Minibinder variants against a Thalassospira EfeO-type cupredoxin-like domain-containing protein

Target sequence: MTKFLAVISVLLASAVFSTASHAADTKTIDLVIKDHKFTPAEITIPADTPVILQVKNADAAVEEFDSHDLRREKIIAPGMTAKIKLGPLSAGDYSFMGEFHASTAKGVVHVE

Starting binder, 74 residues: SPALARFLREAAREFANAVMNAVIEALDIDPGKMDMEDDFGPRDDDDSPEARFERRMERLGNLVGDIIRKKAAQ

The predicted pose of the binder on its target:
Amino acid sequence: MTKFLAVISVLLASAVFSTASHAADTKTIDLVIKDHKFTPAEITIPADTPVILQVKNADAAVEEFDSHDLRREKIIAPGMTAKIKLGPLSAGDYSFMGEFHASTAKGVVHVE
Amino acid sequence: SPALARFLREAAREFANAVMNAVIEALDIDPGKMDMEDDFGPRDDDDSPEARFERRMERLGNLVGDIIRKKAAQ
Repeated sequence: MTKFLAVISVLLASAVFSTASHAADTKTIDLVIKDHKFTPAEITIPADTPVILQVKNADAAVEEFDSHDLRREKIIAPGMTAKIKLGPLSAGDYSFMGEFHASTAKGVVHVE
Repeated sequence: SPALARFLREAAREFANAVMNAVIEALDIDPGKMDMEDDFGPRDDDDSPEARFERRMERLGNLVGDIIRKKAAQ
């Protein structure tokens, strides 16, 4: 009885640690493109820390995530999600846009 | 030329829309379930309208090719 419970506890603890480790490796921030706008349009990330943007294009039109400051350009098909790795970045503000709808699809990454 | 830049951007947008809609419909793609490769390649510093148009066409072709390959592997 006692040895069996100890083995179960170790297995559960190992699974929890493994899951927590994978979840903590890289922060993910969700962005949505809808009606040719980013939501949220402003995000804040810590300096010197890698982050993944998951950008879902919820519009029926193609979009291009475009940023000179972040040095990224990525075509995002209707209904698809692009994973865009950011950083590590120095503190500052990094603008981005939806190049195919640049008058409305704008945003900024604040790095602190 | 601002007029050329605007024309090429609009042409690229319209062409990309037409291509992607056709690919999604013809291959019965569920865009929410397509697992795409991460692409973190550097942005080219050449921002001329011609260079941007050429990169968009290349990236669109690569995206279509990736979709076709992943669909064929299902």

The target site consists of strands and adjoining loops. It combines acidic residues (Glu64, Asp66, Glu73, Glu99), basic ones (Arg71, Arg72, Lys74, Lys83) and nonpolar ones (Val62, Ile75, Met80, Phe100). The binder faces it with two helices, a short strand and connecting loops.

All structures and binding outcomes here are computed, not measured in the lab. Each variant is made from the best design so far, and its changes carry forward only where stated.

1. p.Leu63Met changes a helix 2 leucine that grazes target Ile75 and Ala77. This variant, assessed against the target: essentially no change in predicted affinity. Met63 rests against target Ile75, but one nonpolar side chain seems to serve about as well as the other.

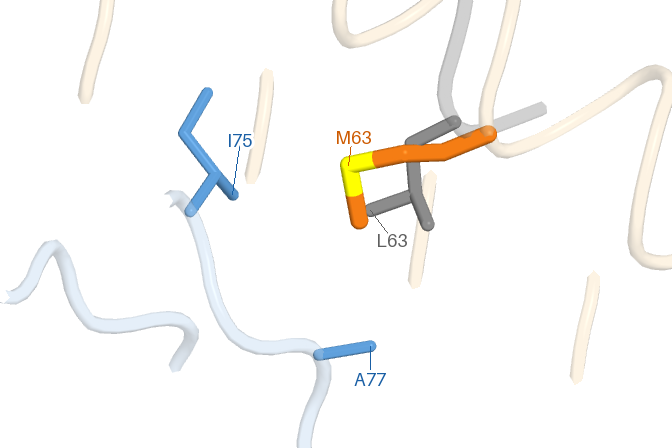
p.Leu63Met, with the old side chain gray, the new one orange, and target Ile75 and Ala77 blue. In every panel, a dashed line is a polar contact in that particular model; the discussion ignores those that don't recur across predictions.

2. p.Arg13Val/p.Arg43Asn replaces two arginines. In helix 1, Arg13 touches target Phe100 and hydrogen-bonds to its backbone. Loop residue Arg43 forms a salt bridge with target Asp66, lies against His68, Arg71, Arg72 and Glu73, and shares a backbone hydrogen bond with Arg71. Here is the call for the pair: predicted binding is down. Val13 keeps the Phe100 contact without the hydrogen bond, while Asn43 only skims target His68 and Arg71. Either lost arginine could account for the decline.

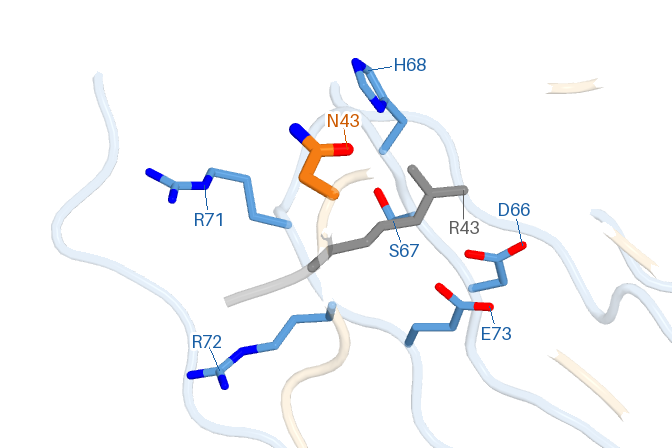
p.Arg43Asn with target Asp66, His68, Arg71, Arg72 and Glu73.

3. p.Asp45Ser changes a loop aspartate that forms a salt bridge with target Arg71. What it produces in the prediction is largely unaltered binding. Ser45 has no lasting target contact, which suggests that the bridge contributes little.

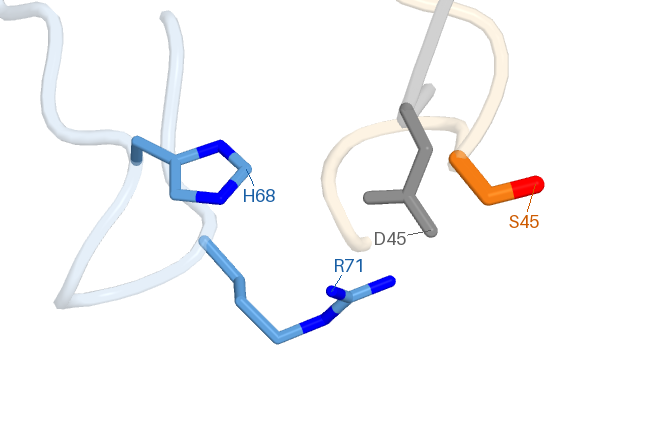
p.Asp45Ser with target His68 and Arg71.

4. p.Asp45Met swaps the same partner of target Arg71 for a nonpolar residue. This variant, modelled against the target: about the same affinity. Met45 leans on target His68 and Arg71, and binder Met36 gains a backbone hydrogen bond with target Lys83. Position 45 appears to tolerate quite different chemistries.

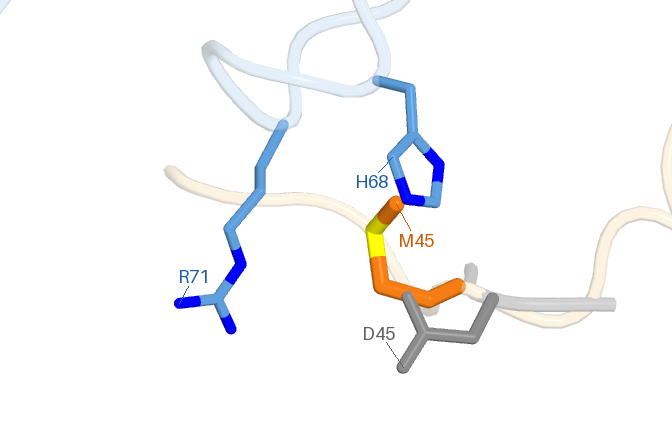
p.Asp45Met with target His68 and Arg71.

5. p.Ala16Lys/p.Asp39Tyr changes a helix 1 alanine touching target Val62 and a loop aspartate touching target Lys74. The call: predicted binding is sharply down. The binder cannot be placed reliably, so there are no new contacts to interpret. Lysine may be too large for the space beside Val62, but the tyrosine could also be responsible.

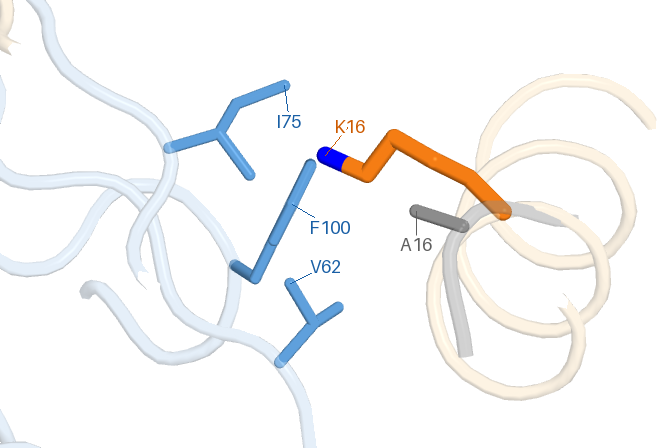
p.Ala16Lys laid onto the earlier design's pose, with target Val62, Ile75 and Phe100.

6. p.Arg59Lys changes a helix 2 arginine in faint contact with target Glu73 and Ile75. What it produces is tighter predicted binding, making this the best design so far. Lys59 touches the same residues just as lightly, so local contacts do not explain the gain. A shift in the binder's strand may contribute: Met36 now meets target Ile76, Thr81 and Ala82, although binder Met20 leaves target Ala77.

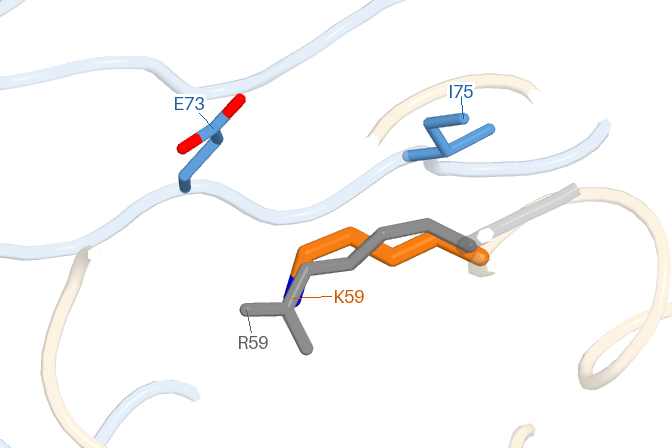
p.Arg59Lys with target Glu73 and Ile75.

7. p.Asp35Val changes a strand aspartate with no persistent target contact. This variant, assessed against the target: a predicted gain in affinity, and it becomes the best design so far. Val35 sits against target Thr81 and Lys83, while binder Met20 regains target Ala77 and binder Ile24 and Met34 pick up target Met80. Valine's branched, nonpolar side chain probably both favors the strand shape and covers the neighboring target surface.

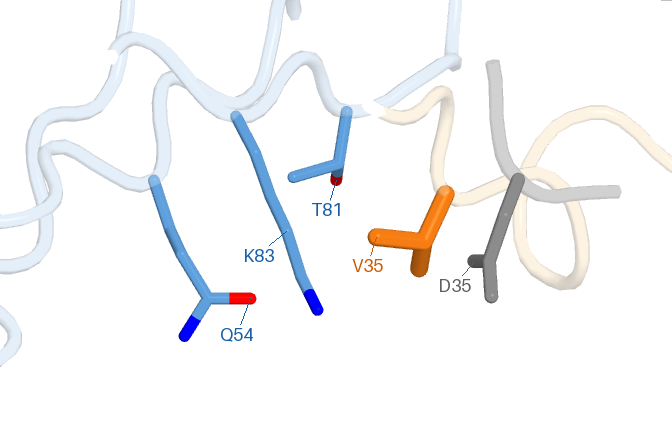
p.Asp35Val with target Gln54, Thr81 and Lys83.

8. p.Val35Ser replaces that valine, which covers target Thr81 and Lys83. Here is the call: predicted binding is down. Ser35 hardly reaches either residue, and hydrogen bonds gained elsewhere do not compensate. Valine's benefit therefore seems to involve its bulk and shape, beyond removing aspartate's charge.

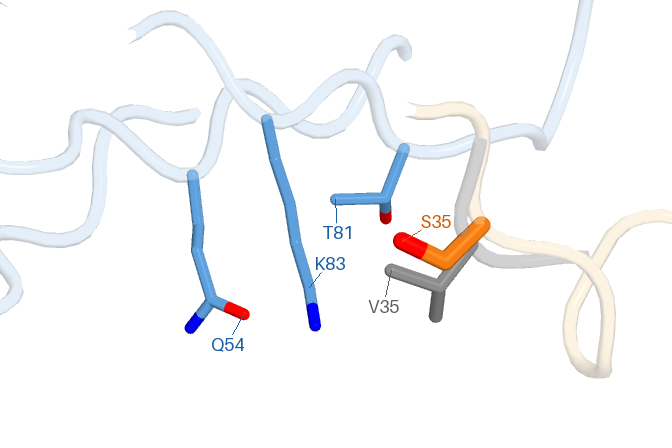
p.Val35Ser with target Gln54, Thr81 and Lys83.

9. p.Met34Tyr changes a strand methionine that lies against target Met80 and pairs its backbone with target Thr81. What it produces is weaker predicted binding. Tyr34 keeps both interactions and binder Met36 gains contacts, but binder Val35, Glu37 and Leu63 lose their packing with target Thr81, Lys83 and Ile75, respectively. The rigid ring may disturb how the strand sits.

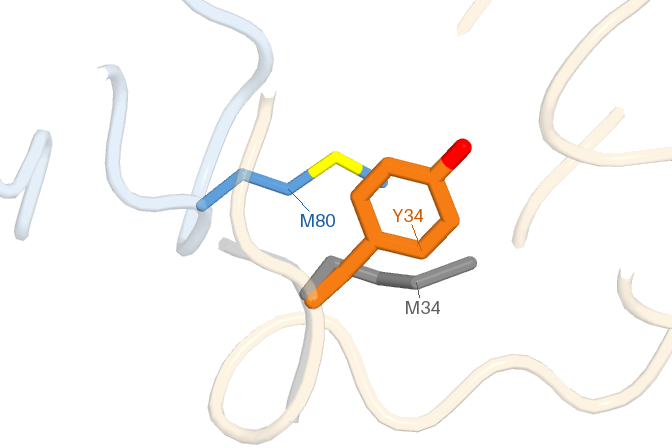
p.Met34Tyr with target Met80.

10. p.Asn17Tyr/p.Arg43Ser changes helix 1 and the long loop. Asn17 touches target Val62 and hydrogen-bonds to its backbone, while Arg43 bridges to target Asp66 and engages His68 and Arg71 through Glu73. This variant, modelled against the target: a large loss in affinity. No dependable binding arrangement emerges. Both variants lacking Arg43 fare worse, hinting that it is an anchor, but neither isolates it.

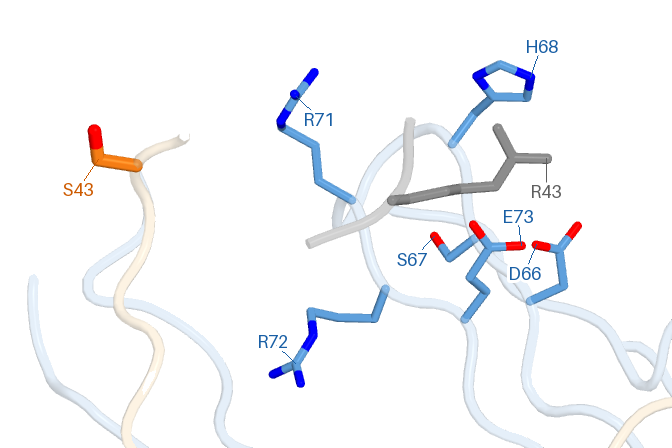
p.Arg43Ser laid onto the earlier design's pose, with target Asp66, His68 and Arg71 through Glu73.

11. p.Met34Gln returns to the strand methionine beside target Met80 and Thr81. The call: predicted binding is far down. Gln34 retains both interactions, yet Val35 and Glu37 lose the same packing as with tyrosine, and binder Lys59 leaves target Glu73. Contacts gained elsewhere do not offset this. Glutamine is close to methionine in size but polar, so the position likely prefers a side chain that is both flexible and nonpolar.

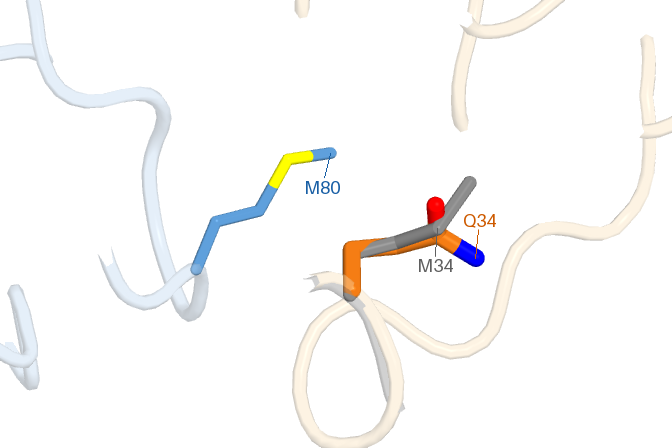
p.Met34Gln with target Met80.

12. p.Arg9Asn/p.Pro31Thr changes a helix 1 arginine, which bridges to target Glu99 and touches Phe100, and a loop proline resting on target Gly79. What the pair produces is weaker predicted binding. Asn9 only brushes the arginine's partners, while Thr31 contacts target Gly79 and Met80. The cost could come from the lost charge pair, a looser loop, or both.

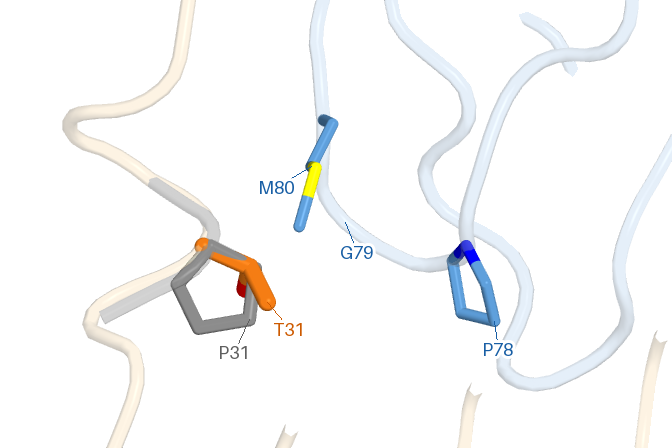
p.Pro31Thr with target Pro78, Gly79 and Met80.

13. p.Arg52Glu reverses the charge of a helix 2 residue that forms salt bridges with target Glu64, Asp66 and Glu99. Here is the call: predicted binding is steeply down. The bridges vanish and Glu52 sits near target Glu99. Repulsion has probably replaced attraction at this acidic patch.

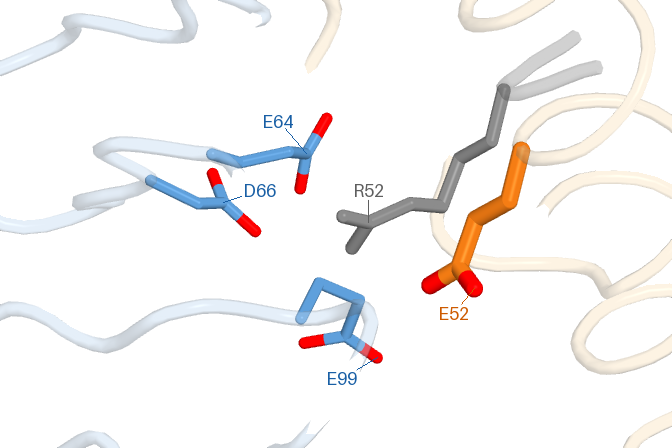
p.Arg52Glu with target Glu64, Asp66 and Glu99.

14. p.Pro31Asn changes only the loop proline on target Gly79. This variant, assessed against the target: a large predicted loss in affinity. Asn31 touches target Gly79 and Met80 and hydrogen-bonds to the backbone of Pro78, so contacts do not explain the result. Proline's rigidity may help set up the binder's strand.

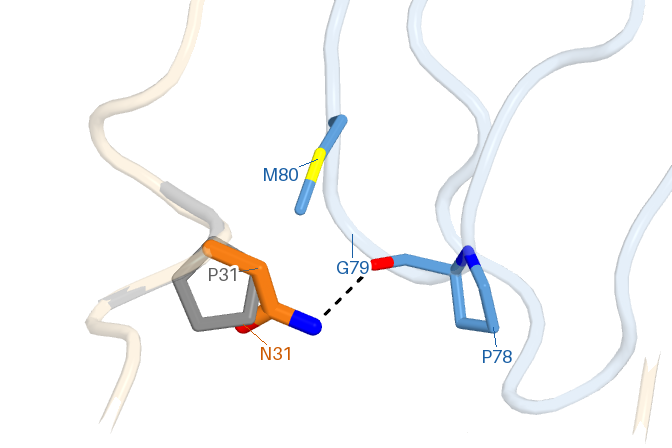
p.Pro31Asn with target Pro78, Gly79 and Met80.

15. p.Asp38Val changes a loop aspartate that bridges to target Arg72, touches Lys83 and Ile84, and hydrogen-bonds to the backbone of Lys85. What it produces is weaker predicted binding. Val38 keeps the packing and adds a backbone hydrogen bond with target Lys83, but loses the Arg72 and Lys85 interactions. This basic region appears to prefer a carboxylate.

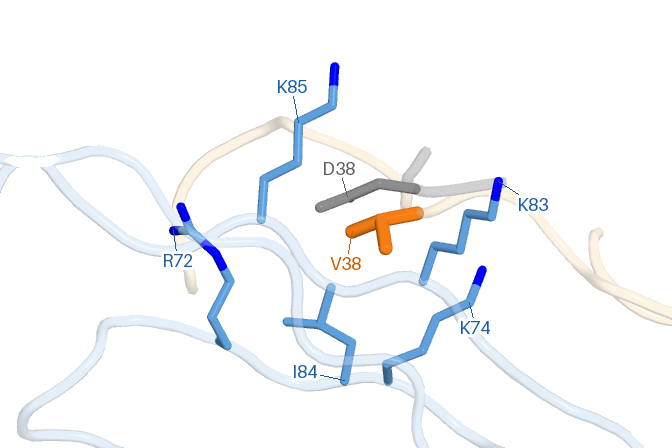
p.Asp38Val with target Arg72, Lys74, Lys83, Ile84 and Lys85.

16. p.Asn17Gln/p.Lys59Asp changes the helix 1 asparagine bonded to target Val62 and the helix 2 lysine touching target Glu73. This variant, modelled against the target: a gain in affinity, and both changes are kept. Gln17 hydrogen-bonds to the backbones of target Ala60 and Val62 and touches Ala61. Asp59 forms a salt bridge with target Lys74 and bonds to the backbone of Ile75, despite lying near the like-charged Glu64. Binder Asp38 loses its bond to target Lys85. Glutamine's longer reach and the new charge pair may both help, but their effects cannot be separated.

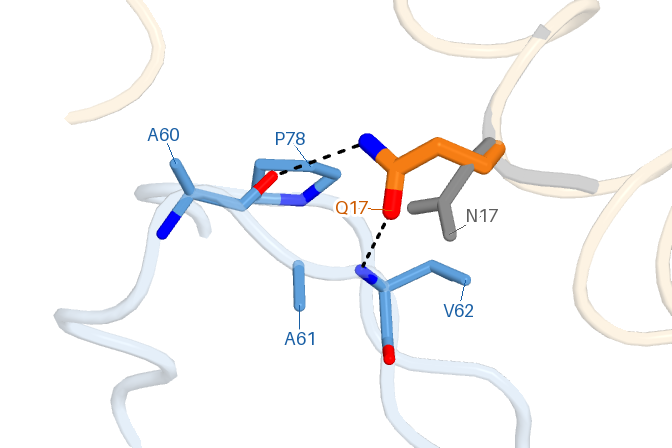
p.Asn17Gln with target Ala60, Ala61, Val62 and Pro78.

The best design overall is variant 16, which differs from the start by p.Asn17Gln/p.Asp35Val/p.Arg59Asp. Its interface is modelled with confidence, and its predicted binding is far better than that of the start.

Final sequence: SPALARFLREAAREFAQAVMNAVIEALDIDPGKMVMEDDFGPRDDDDSPEARFERRMEDLGNLVGDIIRKKAAQ

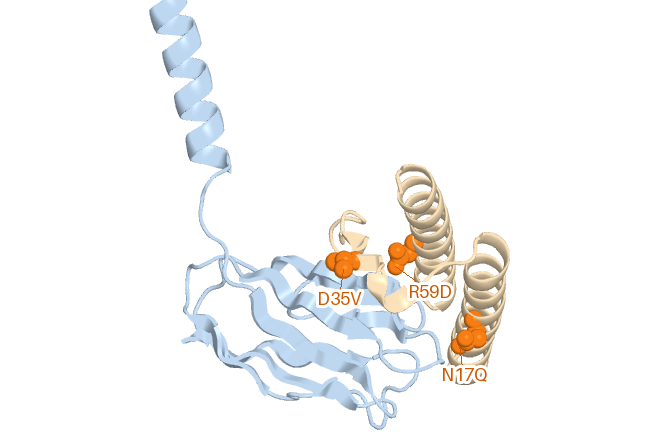
The whole final complex, with the target pale blue, the binder pale orange, and side chains that differ from the start as orange spheres.

The predictions favor a binder that matches each charged region of this target. The acidic patch calls for positive side chains, most clearly binder Arg52, with Arg56 alongside it in the model. Binder Arg43, Arg9 and Arg13 also look worth keeping, though they are tested only in paired changes. Target Arg72 and Lys74 suit binder aspartates at 38 and 59, the latter supported only together with Gln17, which bonds to the target's backbone.

Along the binder's strand, the predictions favor backbone pairing with target Thr81 and Lys83, backed by flexible, nonpolar Met34, branched Val35 and the preceding rigid Pro31. Binder positions 45 and 63 tolerate the replacements tried. The changes to avoid are a negative charge at 52, polar or bulky aromatic residues at 34, small polar residues at 35, and loss of Pro31 or of the carboxylate at 38. Large residues at 16 and 39 together are also disfavored.